The starting design is a nanobody that sits against a mostly helical face of the disulfide bond formation protein DsbA from Streptomyces, touching it with all three CDRs and part of the framework. Structures and changes in binding alike are computed predictions, with no laboratory measurement behind them. Residues are numbered sequentially along each chain, not by an antibody scheme.

Target sequence, possibly a single domain: MSDSSTAGPVVLDVWCELQCADCHTALADLRALRARYGDRLDVRLRHFPLDKHRHSFAAAQAAEEAVEQGQGWAYAEAVLARHAELADRGEPLLLEVARRLGLDDEEFDTALIDGRHTLIVDADQAEGKAIGVTGTPTYVIGGERLDGGKSQDGLRERVEEIADRLLAEV

Starting binder: EVQLVESGGGVVQPGGSLRLSCVASRIISEYDSFAWYRQTPGNQRDWLATIYSDDDTDYADSVKGRFTVSRDNAKNTVYLQMNSLRPEDTALYYCRDVDGKYWGQGTLVTVSS

This is the structural model for those sequences.
């Protein structure tokens, strides 16, 4: 018997990295989706650091530390709003954003030094590659992969169509 | 997590106006986004309007043109101005941080002749 319902919310995975200008552009849609669906849609930031972006791996680790401290989206959005500055400043920016959000920036610094989130970031990247992610942002919902790296026109609407269909099947 | 307290509800005639307020438990920052919702008994909460960190806004079709969301970061407050109210707008109204999990008790709006 196929599993025609889920015990939890509909999941939207967004493969992203924090130096990416296109991921910054996507934030408006992602915020709208989180607001509209509330607890019924779980929008997850999945890490996909890019070799061409020198600080993307460190930023992914920082974002995981922010998740541990309960402000993952606020942190990711704040870093993305300053993605060009991240490219120049690196870790000092990551710590500054943590401090401005009232997070424990000493724990942030420790987490980046000891690499405690390396395995999570590596696992996300490996899973992304295995399902065909080649750039950021890439959306996965209901088994459908949507490439947001070239154009984001209509992507929120397509995500809403899929989410609404899955929620109606409950 | 940000906790918000709703107020400003009451009884109003059809065609009337109300302004709801939502006061945050901590200082509202440039990174916070907030949304308004409403709920009638036996139904899920309906999303109405969002104000984003950059002050951009978004509205459900059912309230677009009648409701306006705004914020005053200096007062830690988010507002919902409701105009041209209809009996169908009768509900318990909630405000929440877009990324939060906390729901307050809400503020009741009753539109009746």
């Amino acid at each position: 018997m196929s599993d025609s319902s889920t015990a939890g919310p509909v999941v939207l995975d967004v493969w992203c990295e924090l130096q990416c200008a296109d991921c910054h552009t996507a934030l408006a849609d992602l915020r709208a989706l989180r607001a509209r669906y509330g607890d019924r849609l779980d929008v997850r930031l999945r890490h996909f650091p890019l070799d061409k972006h020198r600080h993307s791996f460190a930023a992914a680790q920082a974002a995981e530390e922010a998740v541990e401290q309960g402000q993952g989206w606020a942190y990711a959005e704040a870093v993305l709003a300053r993605h060009a500055e991240l490219a120049d400043r690196g870790e000092p920016l990551l710590l500054e954003v943590a401090r401005r959000l009232g997070l424990d920036d000493e724990e942030f610094d420790t987490a980046l030094i000891d690499g405690r989130h390396t395995l999570i970031v590596d696992a996300d990247q490996a899973e992304g590659k295995a399902i065909g992610v080649t750039g950021t942002p890439t959306y996965v919902i209901g088994g459908e992969r949507l490439d947001g790296g070239k154009s984001q026109d209509g992507l929120r609407e397509r995500v809403e169509e899929i989410a609404d269909r899955l929620l109606a099947e409950v | 997590e940000v906790q918000l307290v709703e107020s400003g509800g009451g009884v109003v005639q059809p065609g009337g106006s109300l302004r709801l307020s939502c006061v945050a438990s901590r200082i509202i920052s440039e990174y916070d986004s907030f949304a308004w919702y409403r709920q009638t008994p036996g139904n899920q909460r309906d999303w109405l309007a969002t104000i984003y960190s950059d002050d951009d806004t978004d509205y459900a079709d059912s309230v677009k043109g009648r409701f306006t969301v705004s914020r005053d970061n200096a007062k830690n407050t988010v507002y919902l101005q409701m105009n041209s109210l209809r009996p169908e707008d009768t509900a318990l109204y909630y405000c929440r941080d877009v990324d939060g999990k906390y729901w307050g008790q809400g503020t009741l709006v009753t539109v009746s002749s």

The binder's Trp47, Thr50 and Val98 gather around target Ala35, whose backbone hydrogen-bonds to binder Tyr37. Nearby, binder Tyr52 rests on target Arg31 and Ala32, while binder Tyr31 lies against target Ala78 and Leu101. The binder's Glu30, Asp58, Arg96 and Asp99 form salt bridges with the target's Arg100, Arg156, Asp39 and Arg34, respectively. Each trial edits the binder and is compared with the reference, the best design up to that point.

Trial 1 changes threonine 50 to serine in CDR2 and is predicted to be very helpful. The threonine presses against target Ala35, whereas the serine only grazes it. Less contact does not by itself explain the gain, but removing a methyl group may let the target helix settle more comfortably among the surrounding binder residues. This design becomes the reference.

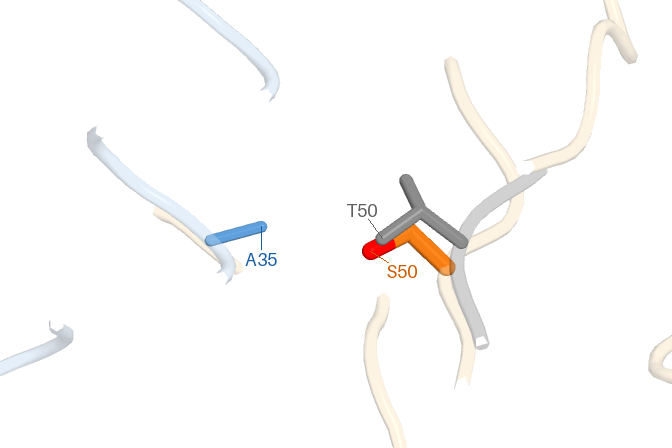
Threonine 50 to serine beside target Ala35, with the old side chain gray, the new one orange and target residues blue, as in every close-up. In every panel, a dashed line is a polar contact in that particular model; the description keeps to bonds found in a majority of the models.

In trial 2, arginine 96 to asparagine in CDR3 is predicted to be harmful. The arginine pairs with target Asp39, but the shorter, neutral asparagine finds no lasting partner, and binder Trp103 also loses its hydrogen bond to that aspartate. A salt bridge from binder Glu30 to target Arg100, absent in the reference, apparently cannot compensate.

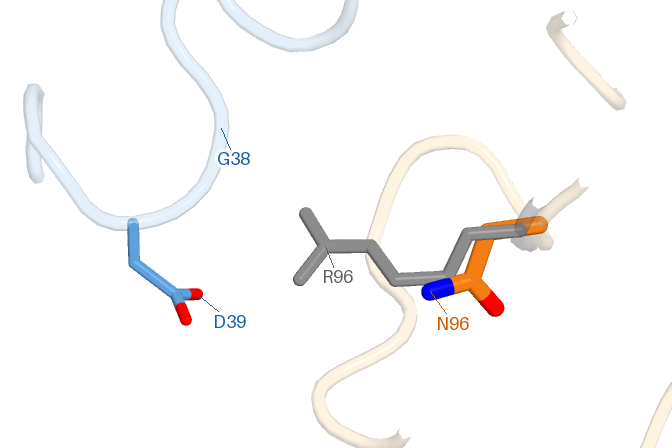
Arginine 96 to asparagine, with target Gly38 and Asp39.

Tyrosine 31 to histidine, the CDR1 edit of trial 3, is predicted to be harmful. In the reference the tyrosine lies across target Arg100 and Leu101, while histidine retains only the leucine. The smaller, more polar ring probably covers this patch less well.

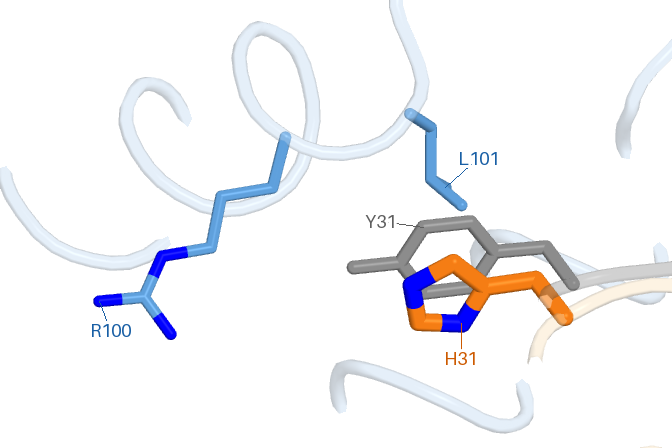
Tyrosine 31 to histidine, with target Arg100 and Leu101.

Trial 4 takes glycine 100 to arginine in CDR3, and the prediction is that this is very harmful. The glycine just brushes target Asp39, and with arginine the binder can no longer be placed reliably. Although the charge might seem to suit the aspartate, the loop may lack room for a long side chain or may need glycine's backbone freedom.

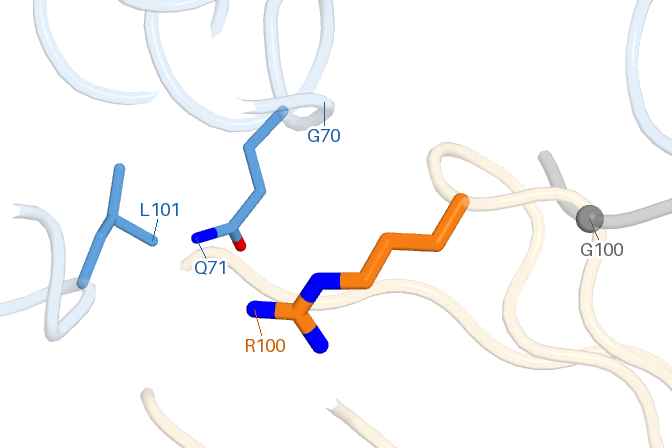
Glycine 100 to arginine, with target Gly70, Gln71 and Leu101.

For trial 5, tyrosine 52 to serine in CDR2 is predicted to be harmful. Both side chains contact target Arg31, but serine offers much less surface and no ring to lie against the arginine. Farther away, the hydrogen bonds from binder Gln44 to target Arg40 and from binder Trp103 to target Asp39 disappear, suggesting that position 52 helps seat the whole binder.

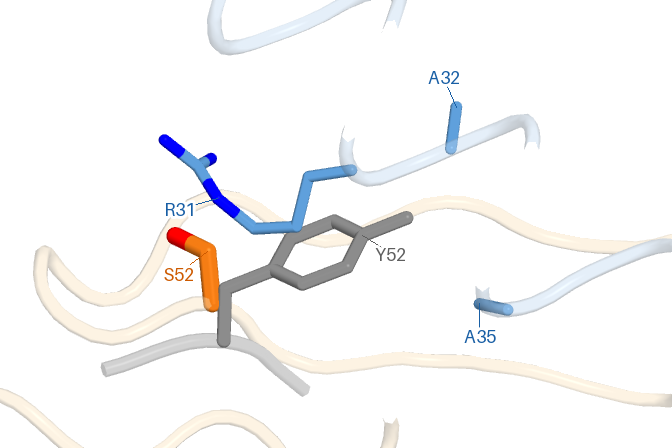
Tyrosine 52 to serine, with target Arg31, Ala32 and Ala35.

Trial 6 converts the binder's alanine 35 to tyrosine in CDR1, an edit predicted to be harmful. The alanine lightly meets the target's own Ala35, and the tyrosine makes only glancing contact with target Arg31, Arg34 and Ala35. The binder shifts, its Glu30 reaching target Arg100 and its Tyr31 reaching target Arg82 and Val97. However, binder Val98 leaves target Arg34 and Ala35, and binder Asp99 loses its salt bridge to Arg34. The added bulk seems to pry CDR3 off the helix.

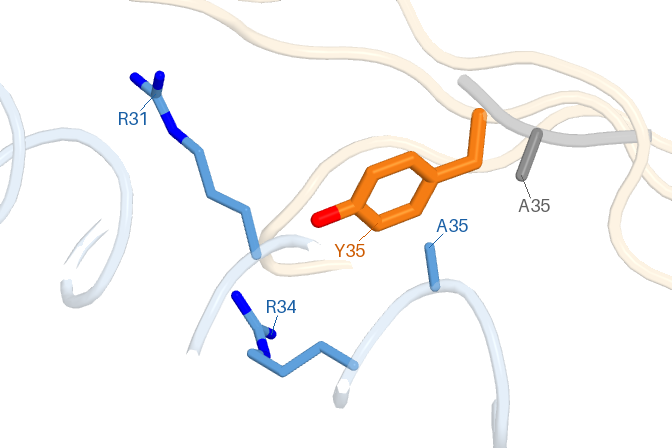
Binder alanine 35 to tyrosine, with target Arg31, Arg34 and Ala35.

Trial 7 combines serine 53 to threonine in CDR2 with aspartate 99 to tyrosine in CDR3, and the pair is predicted to be very harmful. Like the serine, Thr53 only skims the target near Glu77. Tyr99 lies against target Arg34, Trp73, Ala74 and Glu77 and hydrogen-bonds to the glutamate, but gives up the aspartate's salt bridge to Arg34. As the binder moves, CDR1 gains polar contacts at target Arg100 and Leu101, while the framework loses contacts with target Ala35, Arg36 and Arg40. Neither edit can be blamed alone.

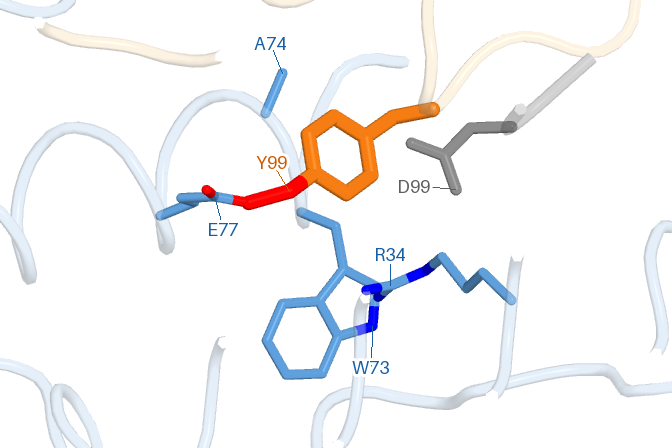
Aspartate 99 to tyrosine, with target Arg34, Trp73, Ala74 and Glu77.

In trial 8, tyrosine 52 to histidine is predicted to be harmful. Histidine still rests on target Arg31, but binder Trp103 again loses its bond to target Asp39. Together with the serine result, this suggests that a smaller side chain falls short here even when it is aromatic.

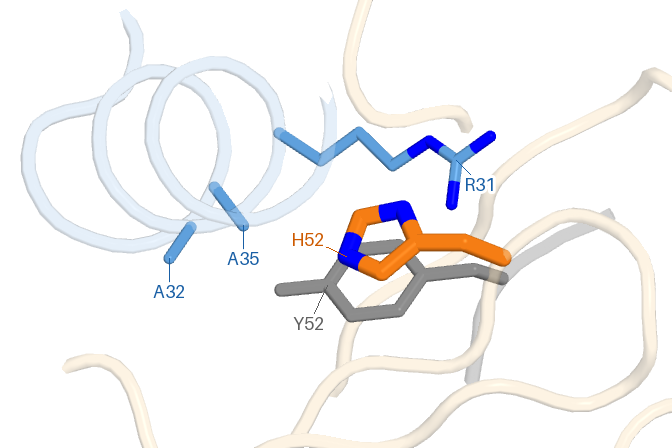
Tyrosine 52 to histidine, with target Arg31, Ala32 and Ala35.

Serine 53 to asparagine, in trial 9, is predicted to be harmless but no improvement, so the reference stands. The longer amide turns a faint contact with target Glu77 into a hydrogen bond. Such a bond may gain little over those both groups would otherwise make with water.

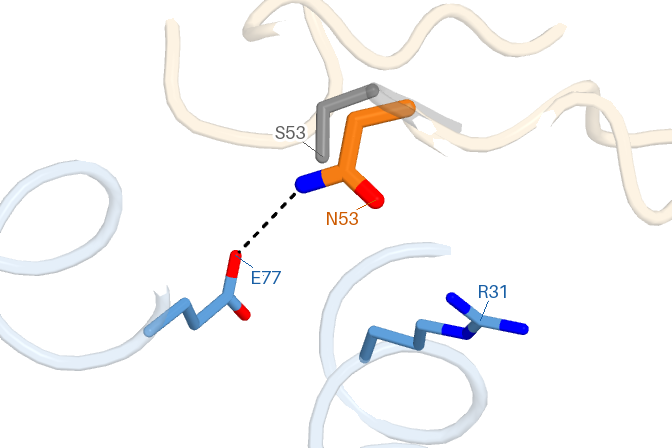
Serine 53 to asparagine, with target Arg31 and Glu77.

Trial 10 changes aspartate 58 to asparagine in CDR2 and is predicted to be very harmful, leaving no dependable binding arrangement. In the reference the aspartate only grazes target Ala32 and Arg156, so direct contacts do not explain the size of the effect. Since the edit preserves shape and removes charge, attraction to this arginine-rich surface is a plausible factor.

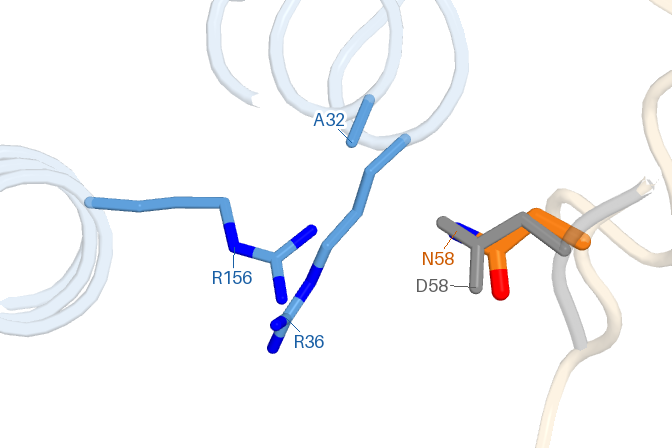
Aspartate 58 to asparagine, with target Ala32, Arg36 and Arg156.

With tyrosine 52 to tryptophan, trial 11 is predicted to be neutral, and the reference is kept. The larger ring holds target Arg31 and extends to target Ala35. Binder Tyr31, Asp32 and Ser53 gain contacts with target Arg100, Gln71 and Ala74, respectively, but binder Arg96 parts from target Asp39 and binder Val98 from target Ala35. Gains and losses appear to cancel.

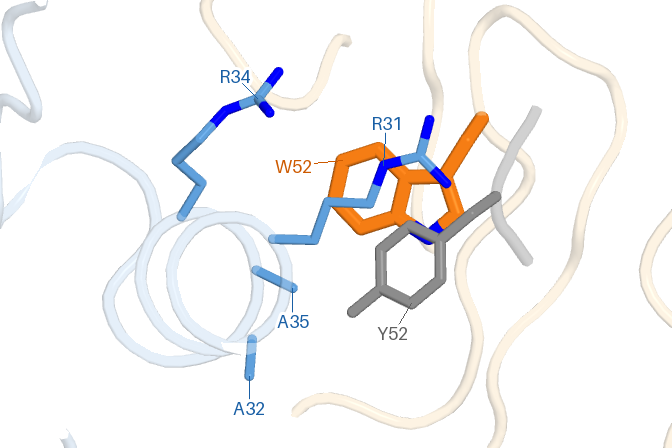
Tyrosine 52 to tryptophan, with target Arg31, Ala32, Arg34 and Ala35.

Trial 12, tyrosine 31 to isoleucine, is predicted to be very harmful. Isoleucine keeps no consistent hold on target Arg100 or Leu101, and the bond between binder Trp103 and target Asp39 is lost too. As histidine costs less, the reach and flat face of a ring seem to matter more here than hydrophobicity alone.

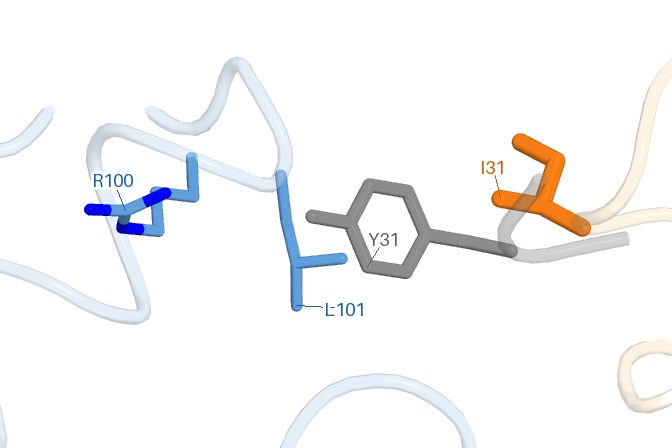
Tyrosine 31 to isoleucine, with target Arg100 and Leu101.

Serine 33 to threonine in CDR1 and serine 50 to threonine in CDR2 come together in trial 13 and are predicted to be very harmful. In the reference, Ser33 has no regular target partner and Ser50 grazes target Ala35; with both threonines, the binder's placement becomes uncertain. Undoing trial 1 probably contributes, but the effect at position 33 is not isolated.

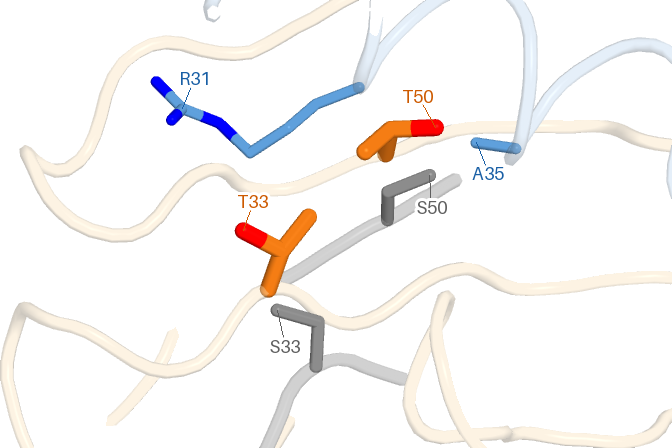
Serine 33 to threonine and serine 50 to threonine, with target Arg31 and Ala35.

In trial 14, aspartate 32 to isoleucine in CDR1 is predicted to be helpful. The aspartate has no stable target contact, whereas isoleucine lightly meets target Gln71, Ala74 and Leu101. Binder Ser29 now hydrogen-bonds to the backbone of target Arg100 and rests on Leu101, and binder Glu30 forms a salt bridge with Arg100. Replacing an unpaired charge beside a nonpolar patch may let the loop draw closer. This design is the new reference.

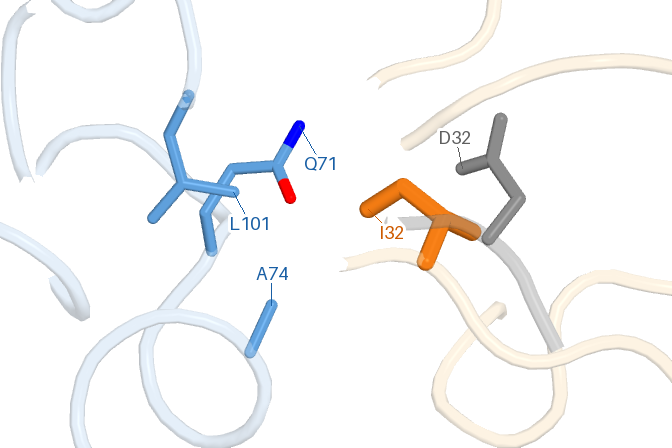
Aspartate 32 to isoleucine, with target Gln71, Ala74 and Leu101.

Trial 15 pairs serine 29 to threonine with tyrosine 52 to aspartate, a combination predicted to be very harmful. Thr29 gives up the serine's hydrogen bond and close fit at target Arg100 and Leu101, and binder Tyr31 slips off Arg100. Asp52 forms a salt bridge with target Arg31, but binder Asp56 loses its own, so one pairing merely replaces another. Either edit, or both, could be responsible.

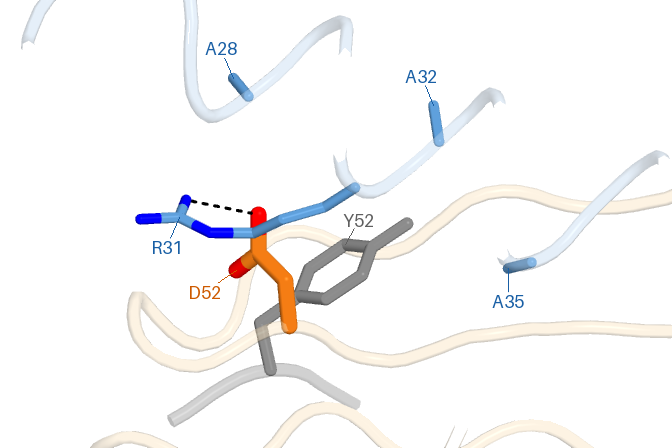
Tyrosine 52 to aspartate, with target Ala28, Arg31, Ala32 and Ala35.

For trial 16, tyrosine 52 to tryptophan together with aspartate 99 to valine is predicted to be very harmful. No trustworthy complex emerges from which to read new contacts. Tryptophan was tolerated in an earlier reference, so suspicion falls on the valine, which cannot reproduce the aspartate's salt bridge to target Arg34. The two edits may also interact.

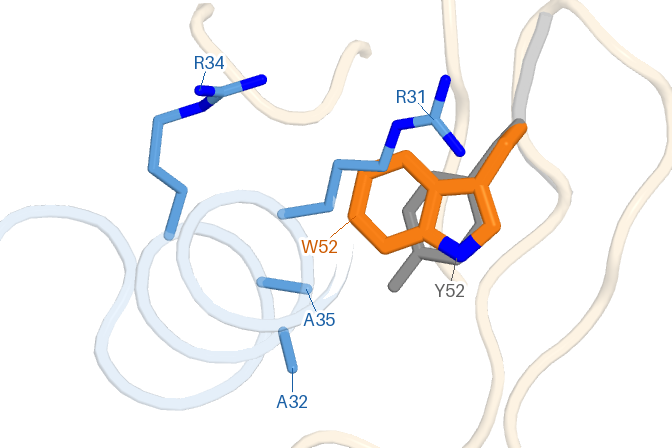
Tyrosine 52 to tryptophan, with target Arg31, Ala32, Arg34 and Ala35.

Trial 17 changes isoleucine 32 to leucine and valine 98 to leucine, which together are predicted to be helpful. Leu32 turns a light touch on target Leu101 into close contact. Leu98 stays against target Ala35 and, where valine leaned on target Arg34, hydrogen-bonds to it through the binder backbone. Binder Tyr31 also reaches target Val97, and binder Asp99 engages target Gln71 and the backbone of Trp73. The credit cannot be divided, and both leucines pass into the reference.

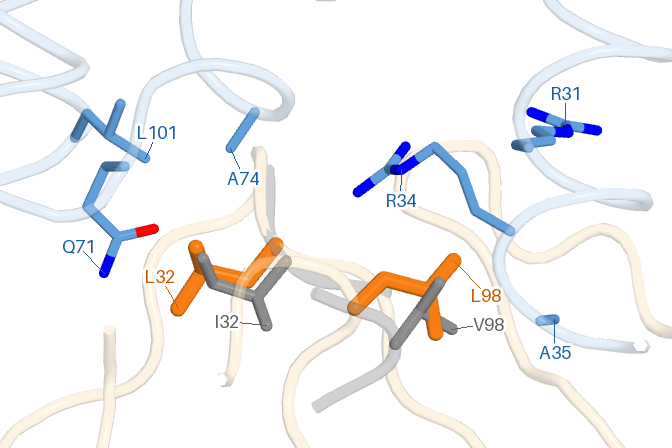
Isoleucine 32 to leucine and valine 98 to leucine, with target Arg31, Arg34, Ala35, Gln71, Ala74 and Leu101.

Leucine 98 to serine, in trial 18, is predicted to be harmful. The backbone hydrogen bond to target Arg34 survives, and binder Asp99 gains one to the backbone of target Gly72, but the contact with target Ala35 is gone. The nonpolar side chain therefore seems to contribute in its own right.

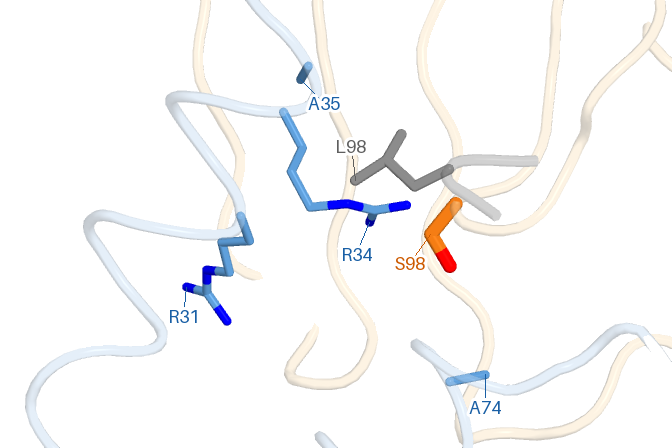
Leucine 98 to serine, with target Arg31, Arg34, Ala35 and Ala74.

The best design overall is that of trial 17, carrying threonine 50 to serine, aspartate 32 to leucine and valine 98 to leucine. Its interface is modelled with confidence, and it is predicted to be much better than the start.

Final binder: EVQLVESGGGVVQPGGSLRLSCVASRIISEYLSFAWYRQTPGNQRDWLASIYSDDDTDYADSVKGRFTVSRDNAKNTVYLQMNSLRPEDTALYYCRDLDGKYWGQGTLVTVSS

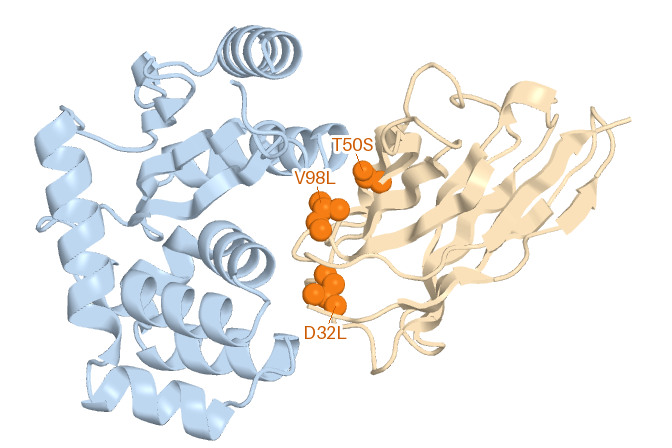
The whole final complex, with the target pale blue, the binder pale orange and side chains that differ from the start as orange spheres.

Against this target, the predictions favor a close but uncrowded fit around target Ala35, with binder Tyr37, Trp47 and a nonpolar residue at 98 in contact and small side chains at binder positions 35 and 50. At the patch around target Leu101, they favor tyrosine at binder position 31 and an aliphatic residue at 32, supported by binder Ser29 and Glu30. Target Arg31 is best met by a large aromatic at binder position 52, with binder Asp54 and Asp56 supplying salt bridges, and target Asp39 by binder Arg96 and Trp103.

The predictions also favor keeping binder Asp58 and Gly100 despite their faint contacts. More tentatively, they favor binder Asp99, which was only replaced alongside other edits and ends up hydrogen-bonded to the backbone of target Trp73 and Ala74. They disfavor shrinking the rings at binder positions 31 and 52, neutralizing 58 or 96, and adding bulk at 35 or 100, even where new contacts appear.